Scientist: The site on Protein C10 from Symbiodinium mixes greasy side chains with positively charged ones, mostly on helices. How does a 77-residue minibinder cover the nonpolar surface while accommodating those charges?

The target sequence is MQVELMAQFGAPAFQNQLHALARTHEPGSSKFRSGLCKMVRCVQLDVIPRYGFSASDEGVESMLVLFRSLAKDPNIEVNAVVINDMLQMKVAPMETNHNNRLVGKPLTKHRLLDMLRCQLHEFSQAKFQKDLEKLKTRADYNSGRVFDKAKPLERAFEDPEGYFHLEGRADLALEVHKLLLPKYGFEPSKEGVQDMIRHCAPFVQDPDVADLLDRVNEKLGMSAAACQRFRKLIAQLT

The binder starts as PSVDDMSLEEIAREFRKLESEMKEAGVDEEDIDVLTDIFTDAMLKVLIHGGDDNEEELKETFKDIRKEGKRLIRRAQ

Folding the sequences together gives this model.
């Protein structure tokens, strides 16, 4: 995040606007400071959603609280100095009394979509799909849909529930979730997965979210009908 | 209709019906939120992790929620 902010603040377009502002108002004046804050806020609101903060003043404050809590890291402090120099500002600690409460707050739509895209990528990997097919074969054998485990593609018939339930799937998926969920403020655990889905529920009527969630669940082995059933049940939780 | 015979969809609909009845009766929102959180947790276990044990737990939990919801409605009236 700091590197991306540094890149945008150092970009010719931002620097040209900064120089234009500096020509209009003396640096350090209240009018210059106000204009600079607006310019910085526009960049922050564009960047911070990619790193899990809401595109709002509250999201910027949460980001500043995080930077403040990390200020003792020498690399973080050096990057803050470089950013302030690009903004023609004195080095100052970022101060806020905001508690770190991001873990308990709802996901933004943007963070949710980003998280689902990461899940789609990881579940699409050939290694994951091979392991998932083993689980489906075991379930099909145990249910009489496959007669010979050595020939798993010779199904008598498909699961009539479209693999809405599949034993072992949640444990297999948890290996991916353990790596992804902390980035979005969820615990790397079964309880964290439950919490993640709970936070998806307010958004499942949104067409973009519905489509992406179905694509993720298809990679988890669900039929189109099972995917629709899952979304409808999740919607009942809101 | 026995809860043990209900599908997941029927259980969810019956919970939403109970929630509406509690709101209409004037049940305290904090009490409704407690029951909603308990129901949501049990349903998510079934939807995400599956298993007969989790489905049985959901059904027993919903039976308890119905009893408590009806009790709260009587007290609010």
């Amino acid at each position: 995040m700091q590197v991306e902010l540094m890149a945008q603040f150092g970009a010719p377009a931002f620097q040209n606007q900064l120089h234009a502002l500096a020509r209009t108002h003396e640096p350090g004046s209240s009018k210059f400071r106000s204009g600079l804050c607006k310019m910085v806020r526009c960049v922050q609101l564009d960047v911070i959603p990619r790193y899990g903060f809401s595109a709002s003043d509250e999201g910027v404050e949460s980001m500043l609280v995080l930077f403040r809590s990390l200020a003792k890291d020498p690399n973080i402090e050096v990057n803050a100095v470089v950013i302030n120099d690009m903004l023609q500002m004195k080095v100052a600690p970022m101060e806020t009394n905001h508690n770190n409460r991001l873990v308990g707050k709802p996901l933004t739509k943007h963070r949710l979509l980003d998280m689902l895209r990461c899940q789609l990528h990881e579940f699409s990997q050939a290694k994951f799909q091979k392991d998932l097919e083993k689980l489906k074969t075991r379930a099909d054998y145990n249910s009489g849909r496959v007669f010979d485990k050595a020939k798993p593609l010779e199904r008598a018939f498909e699961d009539p529930e479209g693999y809405f339930h599949l034993e072992g799937r949640a444990d297999l998926a948890l290996e991916v979730h353990k790596l992804l969920l902390p980035k979005y403020g969820f615990e790397p655990s079964k309880e964290g997965v439950q919490d993640m889905i709970r936070h998806c529920a307010p958004f499942v009527q949104d067409p973009d979210v519905a489509d992406l969630l179905d694509r993720v669940n298809e990679k988890l082995g669900m039929s189109a009908a099972a995917c629709q059933r899952f979304r409808k049940l999740i919607a009942q939780l809101t | 209709p026995s809860v043990d015979d209900m599908s997941l969809e029927e259980i969810a609909r019956e919970f939403r019906k109970l929630e509406s009845e509690m709101k209409e009766a004037g049940v305290d929102e904090e009490d409704i939120d407690v029951l909603t959180d308990i129901f949501t947790d049990a349903m998510l276990k079934v939807l995400i992790h599956g298993g007969d044990d989790n489905e049985e737990e959901l059904k027993e939990t919903f039976k308890d929620i119905r009893k408590e919801g009806k009790r709260l409605i009587r007290r609010a009236q």

Colleague: All structures and binding effects here are computed, not measured. The binder's first two helices lie against the target's Phe164, Ile197, Leu233 and Leu237, with salt bridges to Arg229 and Arg198. Residues numbered above 77 are always the target's, and edits are always in the binder. Each mutant is built on and compared with the best design so far, the reference.

Scientist: Take E9H+F39T. Binder Glu9 pairs with target Arg229 and touches Leu233, while Phe39 rests on Leu237.

Colleague: It comes out far behind in the prediction, with no reliable placement on the target. Removing both a charge pair and an aromatic contact may be too costly.

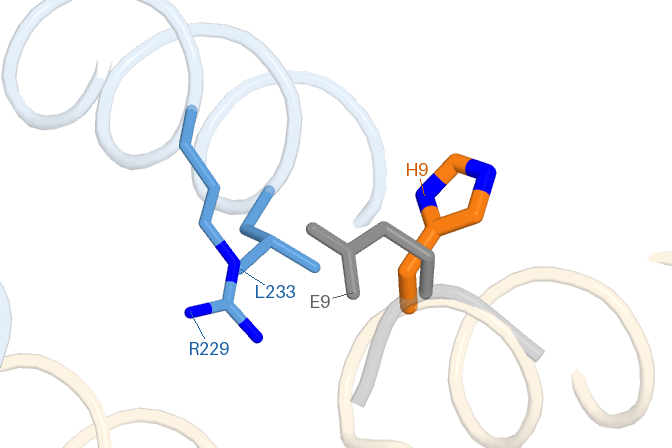
E9H overlaid on the reference pose near Arg229 and Leu233, with old side chains gray, new ones orange and target residues blue. Each close-up shows one of several predicted models, with close polar atoms joined by dashes; some don't hold up in repeat predictions, and the text doesn't count them.

Scientist: What about D33A+H49F? Asp33 has no lasting contact, and His49 touches Lys190 and hydrogen-bonds to Gln194.

Colleague: The pair is predicted to strengthen binding and becomes the reference. Phe49 gives up the hydrogen bond and lies against Ala170 and Lys190, while Ala33 makes no steady contact. The ring plausibly suits alanine's methyl and lysine's hydrocarbon stem, though neither edit is tested alone.

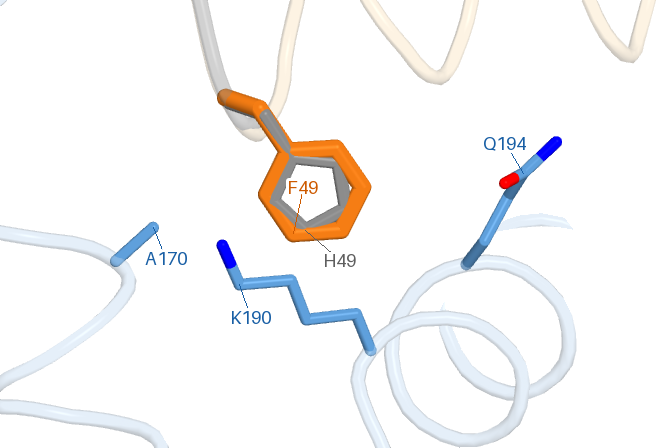
H49F with Ala170, Lys190 and Gln194.

Scientist: And E9N+E30A? Glu9 has its Arg229 bridge, and Glu30 has no steady partner.

Colleague: The calculation strongly disfavors it. Asn9 only grazes Leu233 and Gln236, and binder Arg16 loses its hydrogen bond to the Gln236 backbone. Ala30 is also unengaged, so I suspect the lost salt bridge.

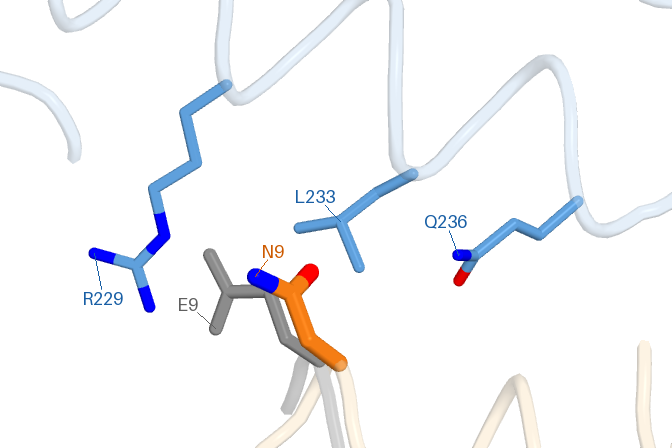
E9N with Arg229, Leu233 and Gln236.

Scientist: How about E9D+D37Y+F49N? That alters the partners of Arg229 and Arg198, and the ring on Ala170 and Lys190.

Colleague: This mutant is predicted to bind much more weakly, and the binder shifts. Asp9 still bridges to Arg229 but leaves Leu233, Tyr37 trades its bridge for packing against Lys90 and Arg198, and Asn49 just brushes Ala170 and Gln194. Any of these could contribute.

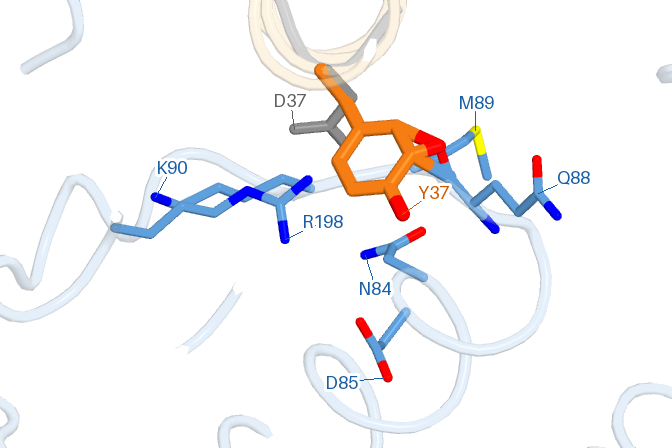
D37Y with Arg198, Lys90 and nearby target residues.

Scientist: Consider E9D+A12L. Glu9 reaches both Arg229 and Leu233, and Ala12 sits against Gln236.

Colleague: It falls far behind in the prediction. The bridge and the Gln236 contact survive, but the binder moves, taking Leu8 off Leu233 and Leu44 off Ile197. Charge alone seems insufficient: the shorter acid, the bulkier leucine or both may spoil the fit.

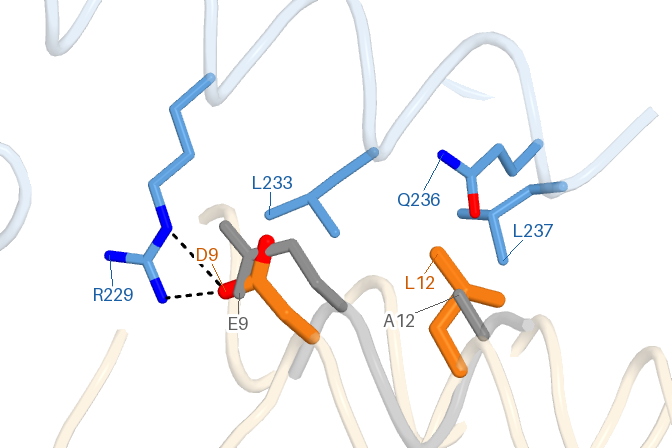
E9D+A12L with Arg229, Leu233, Gln236 and Leu237.

Scientist: What happens with A12V+V34Y? Ala12 touches Gln236, and Val34 has no stable contact.

Colleague: Predicted binding is about the same, so the reference stays. Val12 still meets Gln236 and Tyr34 finds no partner, though binder Asp41 loses a bridge to Arg198. Position 12 apparently has room for modest growth.

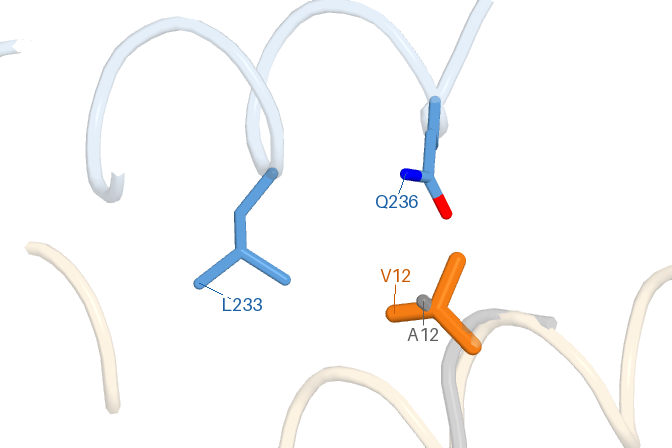
A12V with Leu233 and Gln236.

Scientist: Then L8I+L44M+L47R? Leu8 touches Leu233. Leu44 covers Gln194, Ile197, Arg198 and Leu237, and Leu47 meets Phe164, Leu233 and Ile234.

Colleague: That is computed to be highly unfavorable, and no dependable pose emerges. Arginine in such greasy surroundings is the obvious suspect, since burying a charge is expensive, but the other two edits could also matter.

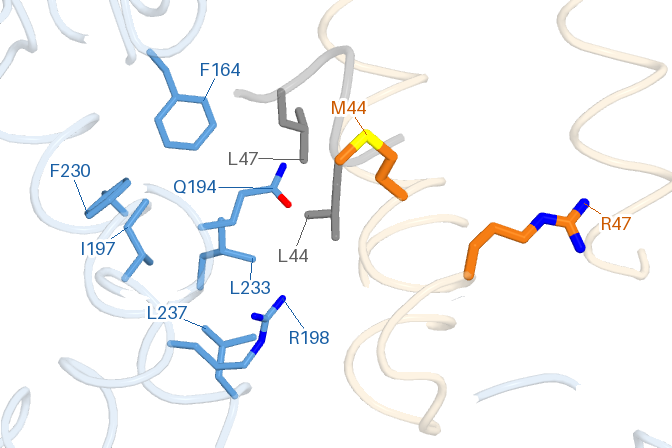
L44M+L47R with Phe164, Ile197, Leu233, Leu237 and nearby target residues.

Scientist: How does V46H+F49L fare? Val46 skims His165, and Phe49 covers Ala170 and Lys190.

Colleague: It is predicted to weaken binding greatly. His46 packs against His165 and hydrogen-bonds to it, but Leu49 keeps only Lys190. The new bond may not repay the loss of the flat ring.

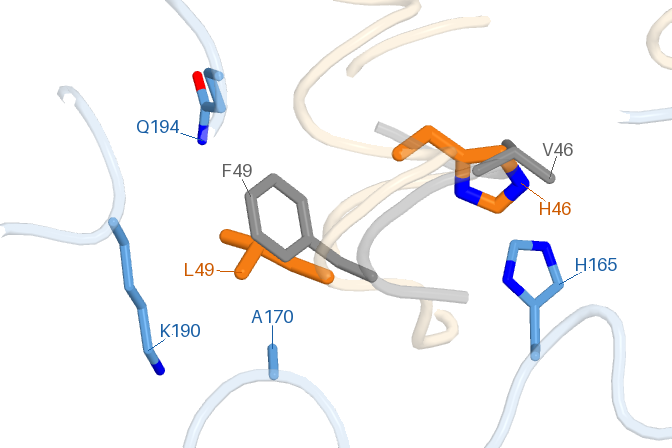
V46H+F49L with His165, Ala170, Lys190 and Gln194.

Scientist: And E30Q+E55R? Glu30 has no steady contact, and Glu55, on the third helix, only grazes His165.

Colleague: The mutant comes out well behind in the prediction. Neither new residue holds on to the target, Leu47 gains Phe230, and Asp41 loses its Arg198 bridge. These contacts don't explain so large a drop.

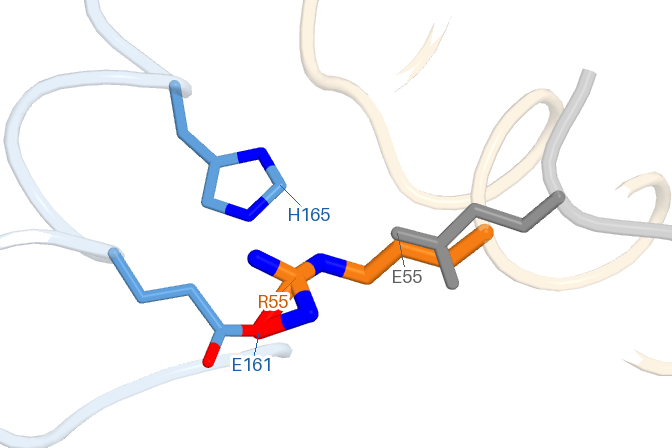
E55R with Glu161 and His165.

Scientist: What of E9L+I48W? Glu9 meets Arg229 and Leu233, and Ile48 lies on Val193, Gln194 and Ile197.

Colleague: Much weaker binding is predicted. Trp48 reaches Ala170, Val193, Ile197, Leu220 and Phe230, but Leu9 retains only Leu233, and Phe39 leaves Leu237. The extra packing may fail to offset the missing bridge, or the large ring may itself disturb the fit.

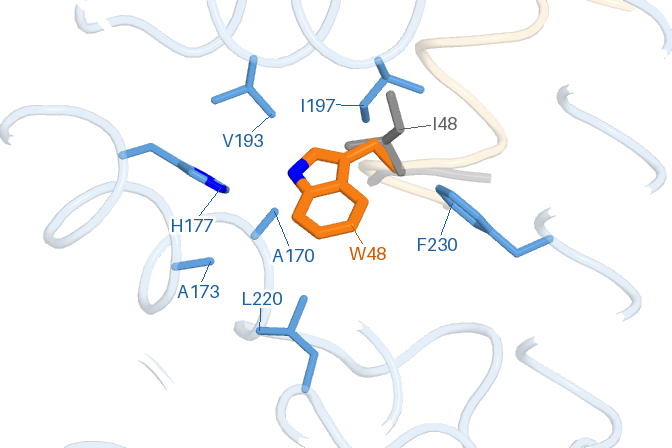
I48W with Ala170, Val193, Ile197, Leu220 and Phe230.

Scientist: Take F49M+E55I, replacing the ring on Ala170 and Lys190 and the acid beside His165.

Colleague: The calculation disfavors this heavily and cannot place the binder with confidence. Flexible methionine may be a poor substitute for a rigid ring, though losing Glu55 could also count.

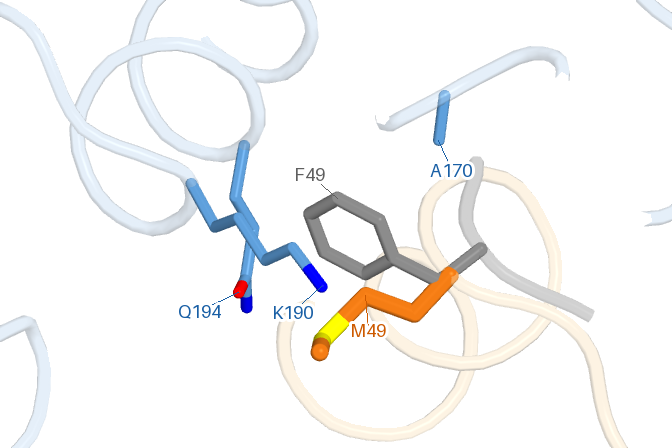
F49M overlaid on the reference pose near Ala170, Lys190 and Gln194.

Scientist: What about R16Y+T40Y? Arg16 hydrogen-bonds to the backbone of Gln236 and Thr238, and Thr40 nestles against Arg198 and Leu237.

Colleague: It is predicted to bind far more weakly, with no trustworthy pose. Tyrosine may be too bulky at 40, and at 16 it is unlikely to reproduce arginine's hydrogen bonds.

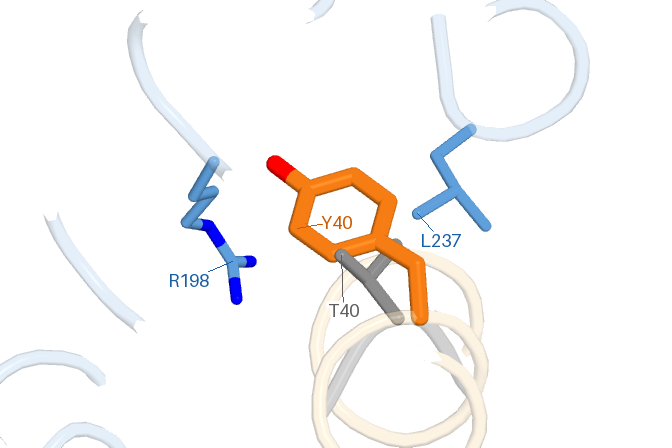
T40Y overlaid on the reference pose near Arg198 and Leu237.

Scientist: And E9S+D28E+M43R? Glu9 pairs with Arg229, Asp28 sits in a loop without steady contact, and Met43 touches Leu237.

Colleague: This is computed to be very unfavorable, and the placement is again uncertain. Serine cannot form the salt bridge, and arginine would bring charge to a nonpolar contact, so either could be responsible.

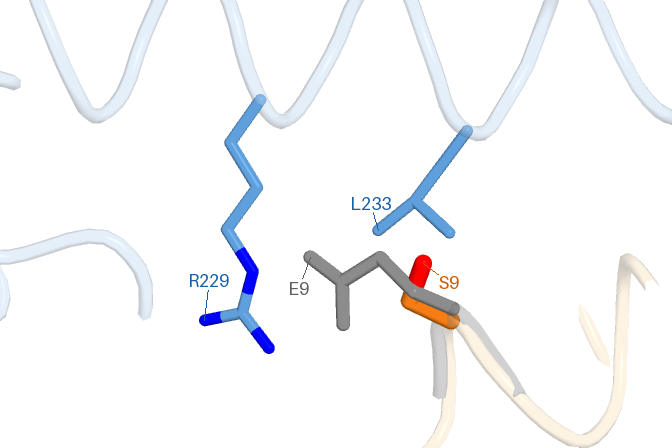
E9S overlaid on the reference pose near Arg229 and Leu233.

Scientist: How about I48L+E55I? Ile48 packs against Val193, Gln194 and Ile197, and Glu55 brushes His165.

Colleague: It comes out behind in the prediction. Leu48 adds Phe230, Ile55 meets Phe157 and Glu158, and the Val46 backbone bonds to His165. However, the binder shifts and Asp41 loses its bridge. The new contacts may reflect displacement rather than a better fit.

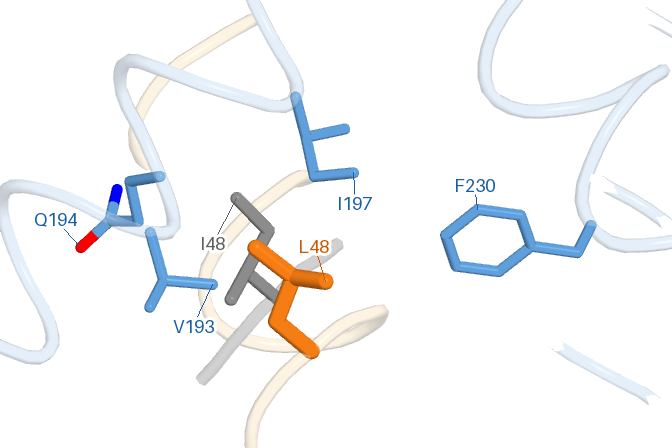
I48L with Val193, Gln194, Ile197 and Phe230.

Scientist: Consider L8Y+T40D. Leu8 rests on Leu233, and Thr40 on Arg198 and Leu237.

Colleague: The pair is predicted to weaken binding sharply. Tyr8 keeps Leu233, adds Phe164 and His165, and hydrogen-bonds to the latter. Asp40 touches only Leu237, forming no bridge with Arg198. An unpaired charge against leucine could be the cost, though Tyr8 isn't cleared.

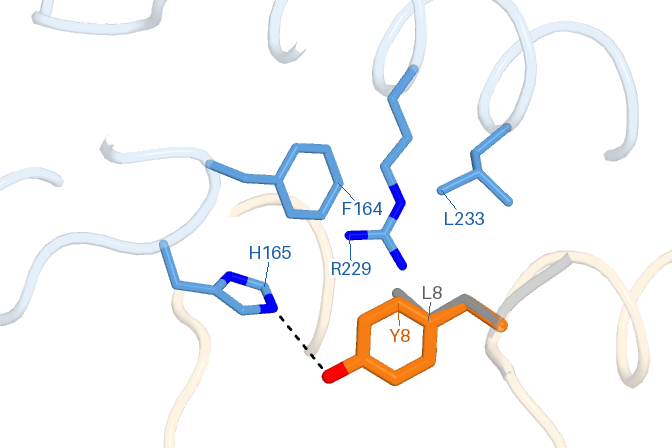
L8Y with Phe164, His165, Arg229 and Leu233.

Scientist: What does D31N+I38K+V46F do? Asp31 and Ile38 have no lasting contacts, and Val46 hardly reaches His165.

Colleague: The calculation favors it, and it becomes the reference. Phe46 packs against His165, while Asn31 and Lys38 remain unengaged. Asp41 loses its Arg198 bridge and Ile48 leaves Val193, so those contacts seem dispensable. Ring-against-ring packing is a plausible gain, but the credit belongs to the three edits together.

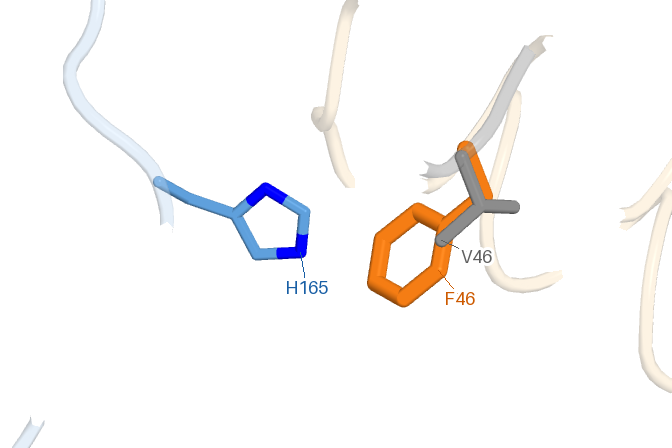
V46F with His165.

Scientist: And E9Y+A12L+F39V? The old residues meet Arg229 and Leu233, Gln236, and Leu237, respectively.

Colleague: That lands far behind in the prediction. Tyr9 keeps Leu233 without the bridge, Leu12 stays on Gln236, and Val39 loses Leu237, although Phe49 gains Val193. The lost charge pair and the shortened side chain at 39 probably both hurt.

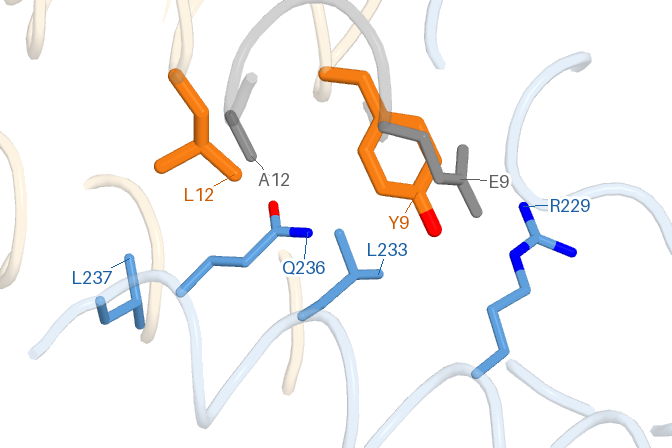
E9Y+A12L with Arg229, Leu233, Gln236 and Leu237.

Scientist: How about D37Q+L47V+F49Y? Asp37 bridges to Arg198, Leu47 touches Phe164 and Leu233, and Phe49 lies on Ala170 and Lys190.

Colleague: It is predicted to bind more weakly. Gln37 only skims Arg198, while Val47 trades its partners for Phe230 and a backbone hydrogen bond to His165. Tyr49 keeps its packing and bonds to the Lys190 backbone. Asp41 regains Arg198 but loses a hydrogen bond to Gln194, and Thr40 leaves Arg198. The losses at 37 and 47 seem likelier causes than the tyrosine.

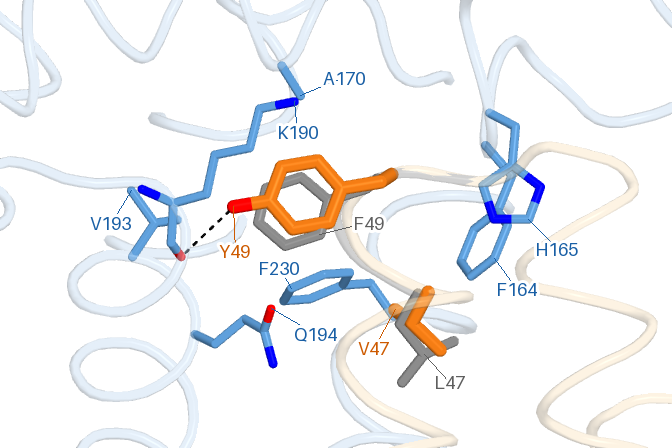
L47V+F49Y with Phe164, His165, Ala170, Lys190 and Phe230.

Scientist: Which design is best overall?

Colleague: The one carrying D31N+D33A+I38K+V46F+H49F. It comes out ahead of the start in the prediction, with a confidently modelled interface.

Its sequence is PSVDDMSLEEIAREFRKLESEMKEAGVDEENIAVLTDKFTDAMLKFLIFGGDDNEEELKETFKDIRKEGKRLIRRAQ

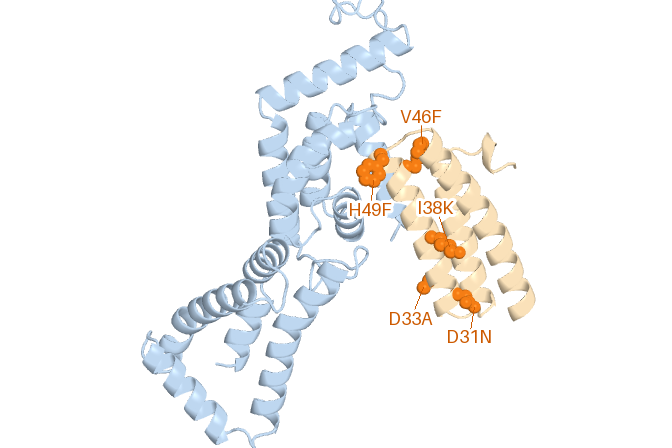
The final complex, with the target pale blue, the binder pale orange and side chains that differ from the start as orange spheres.

Scientist: So what does this target want from a binder?

Colleague: The predictions favor a nonpolar core: binder Leu8 and Leu47 on target Leu233, Phe39 and Met43 on Leu237, and Leu44 and Ile48 on Ile197. Beside it, they favor phenylalanine at 46 against His165 and at 49 against Ala170 and Lys190. Among the polar contacts, they favor Glu9, long enough to reach both Arg229 and Leu233, Asp37 paired with Arg198, and Arg16 by Gln236. Compact, uncharged residues suit 12 and 40.

They disfavor mutants that replace Glu9, remove the ring at 39 or 49, or put charge at 40, 43 or 47. Added contacts alone are no guarantee of a predicted gain. Since every mutant combines edits, these preferences for individual positions remain inferences.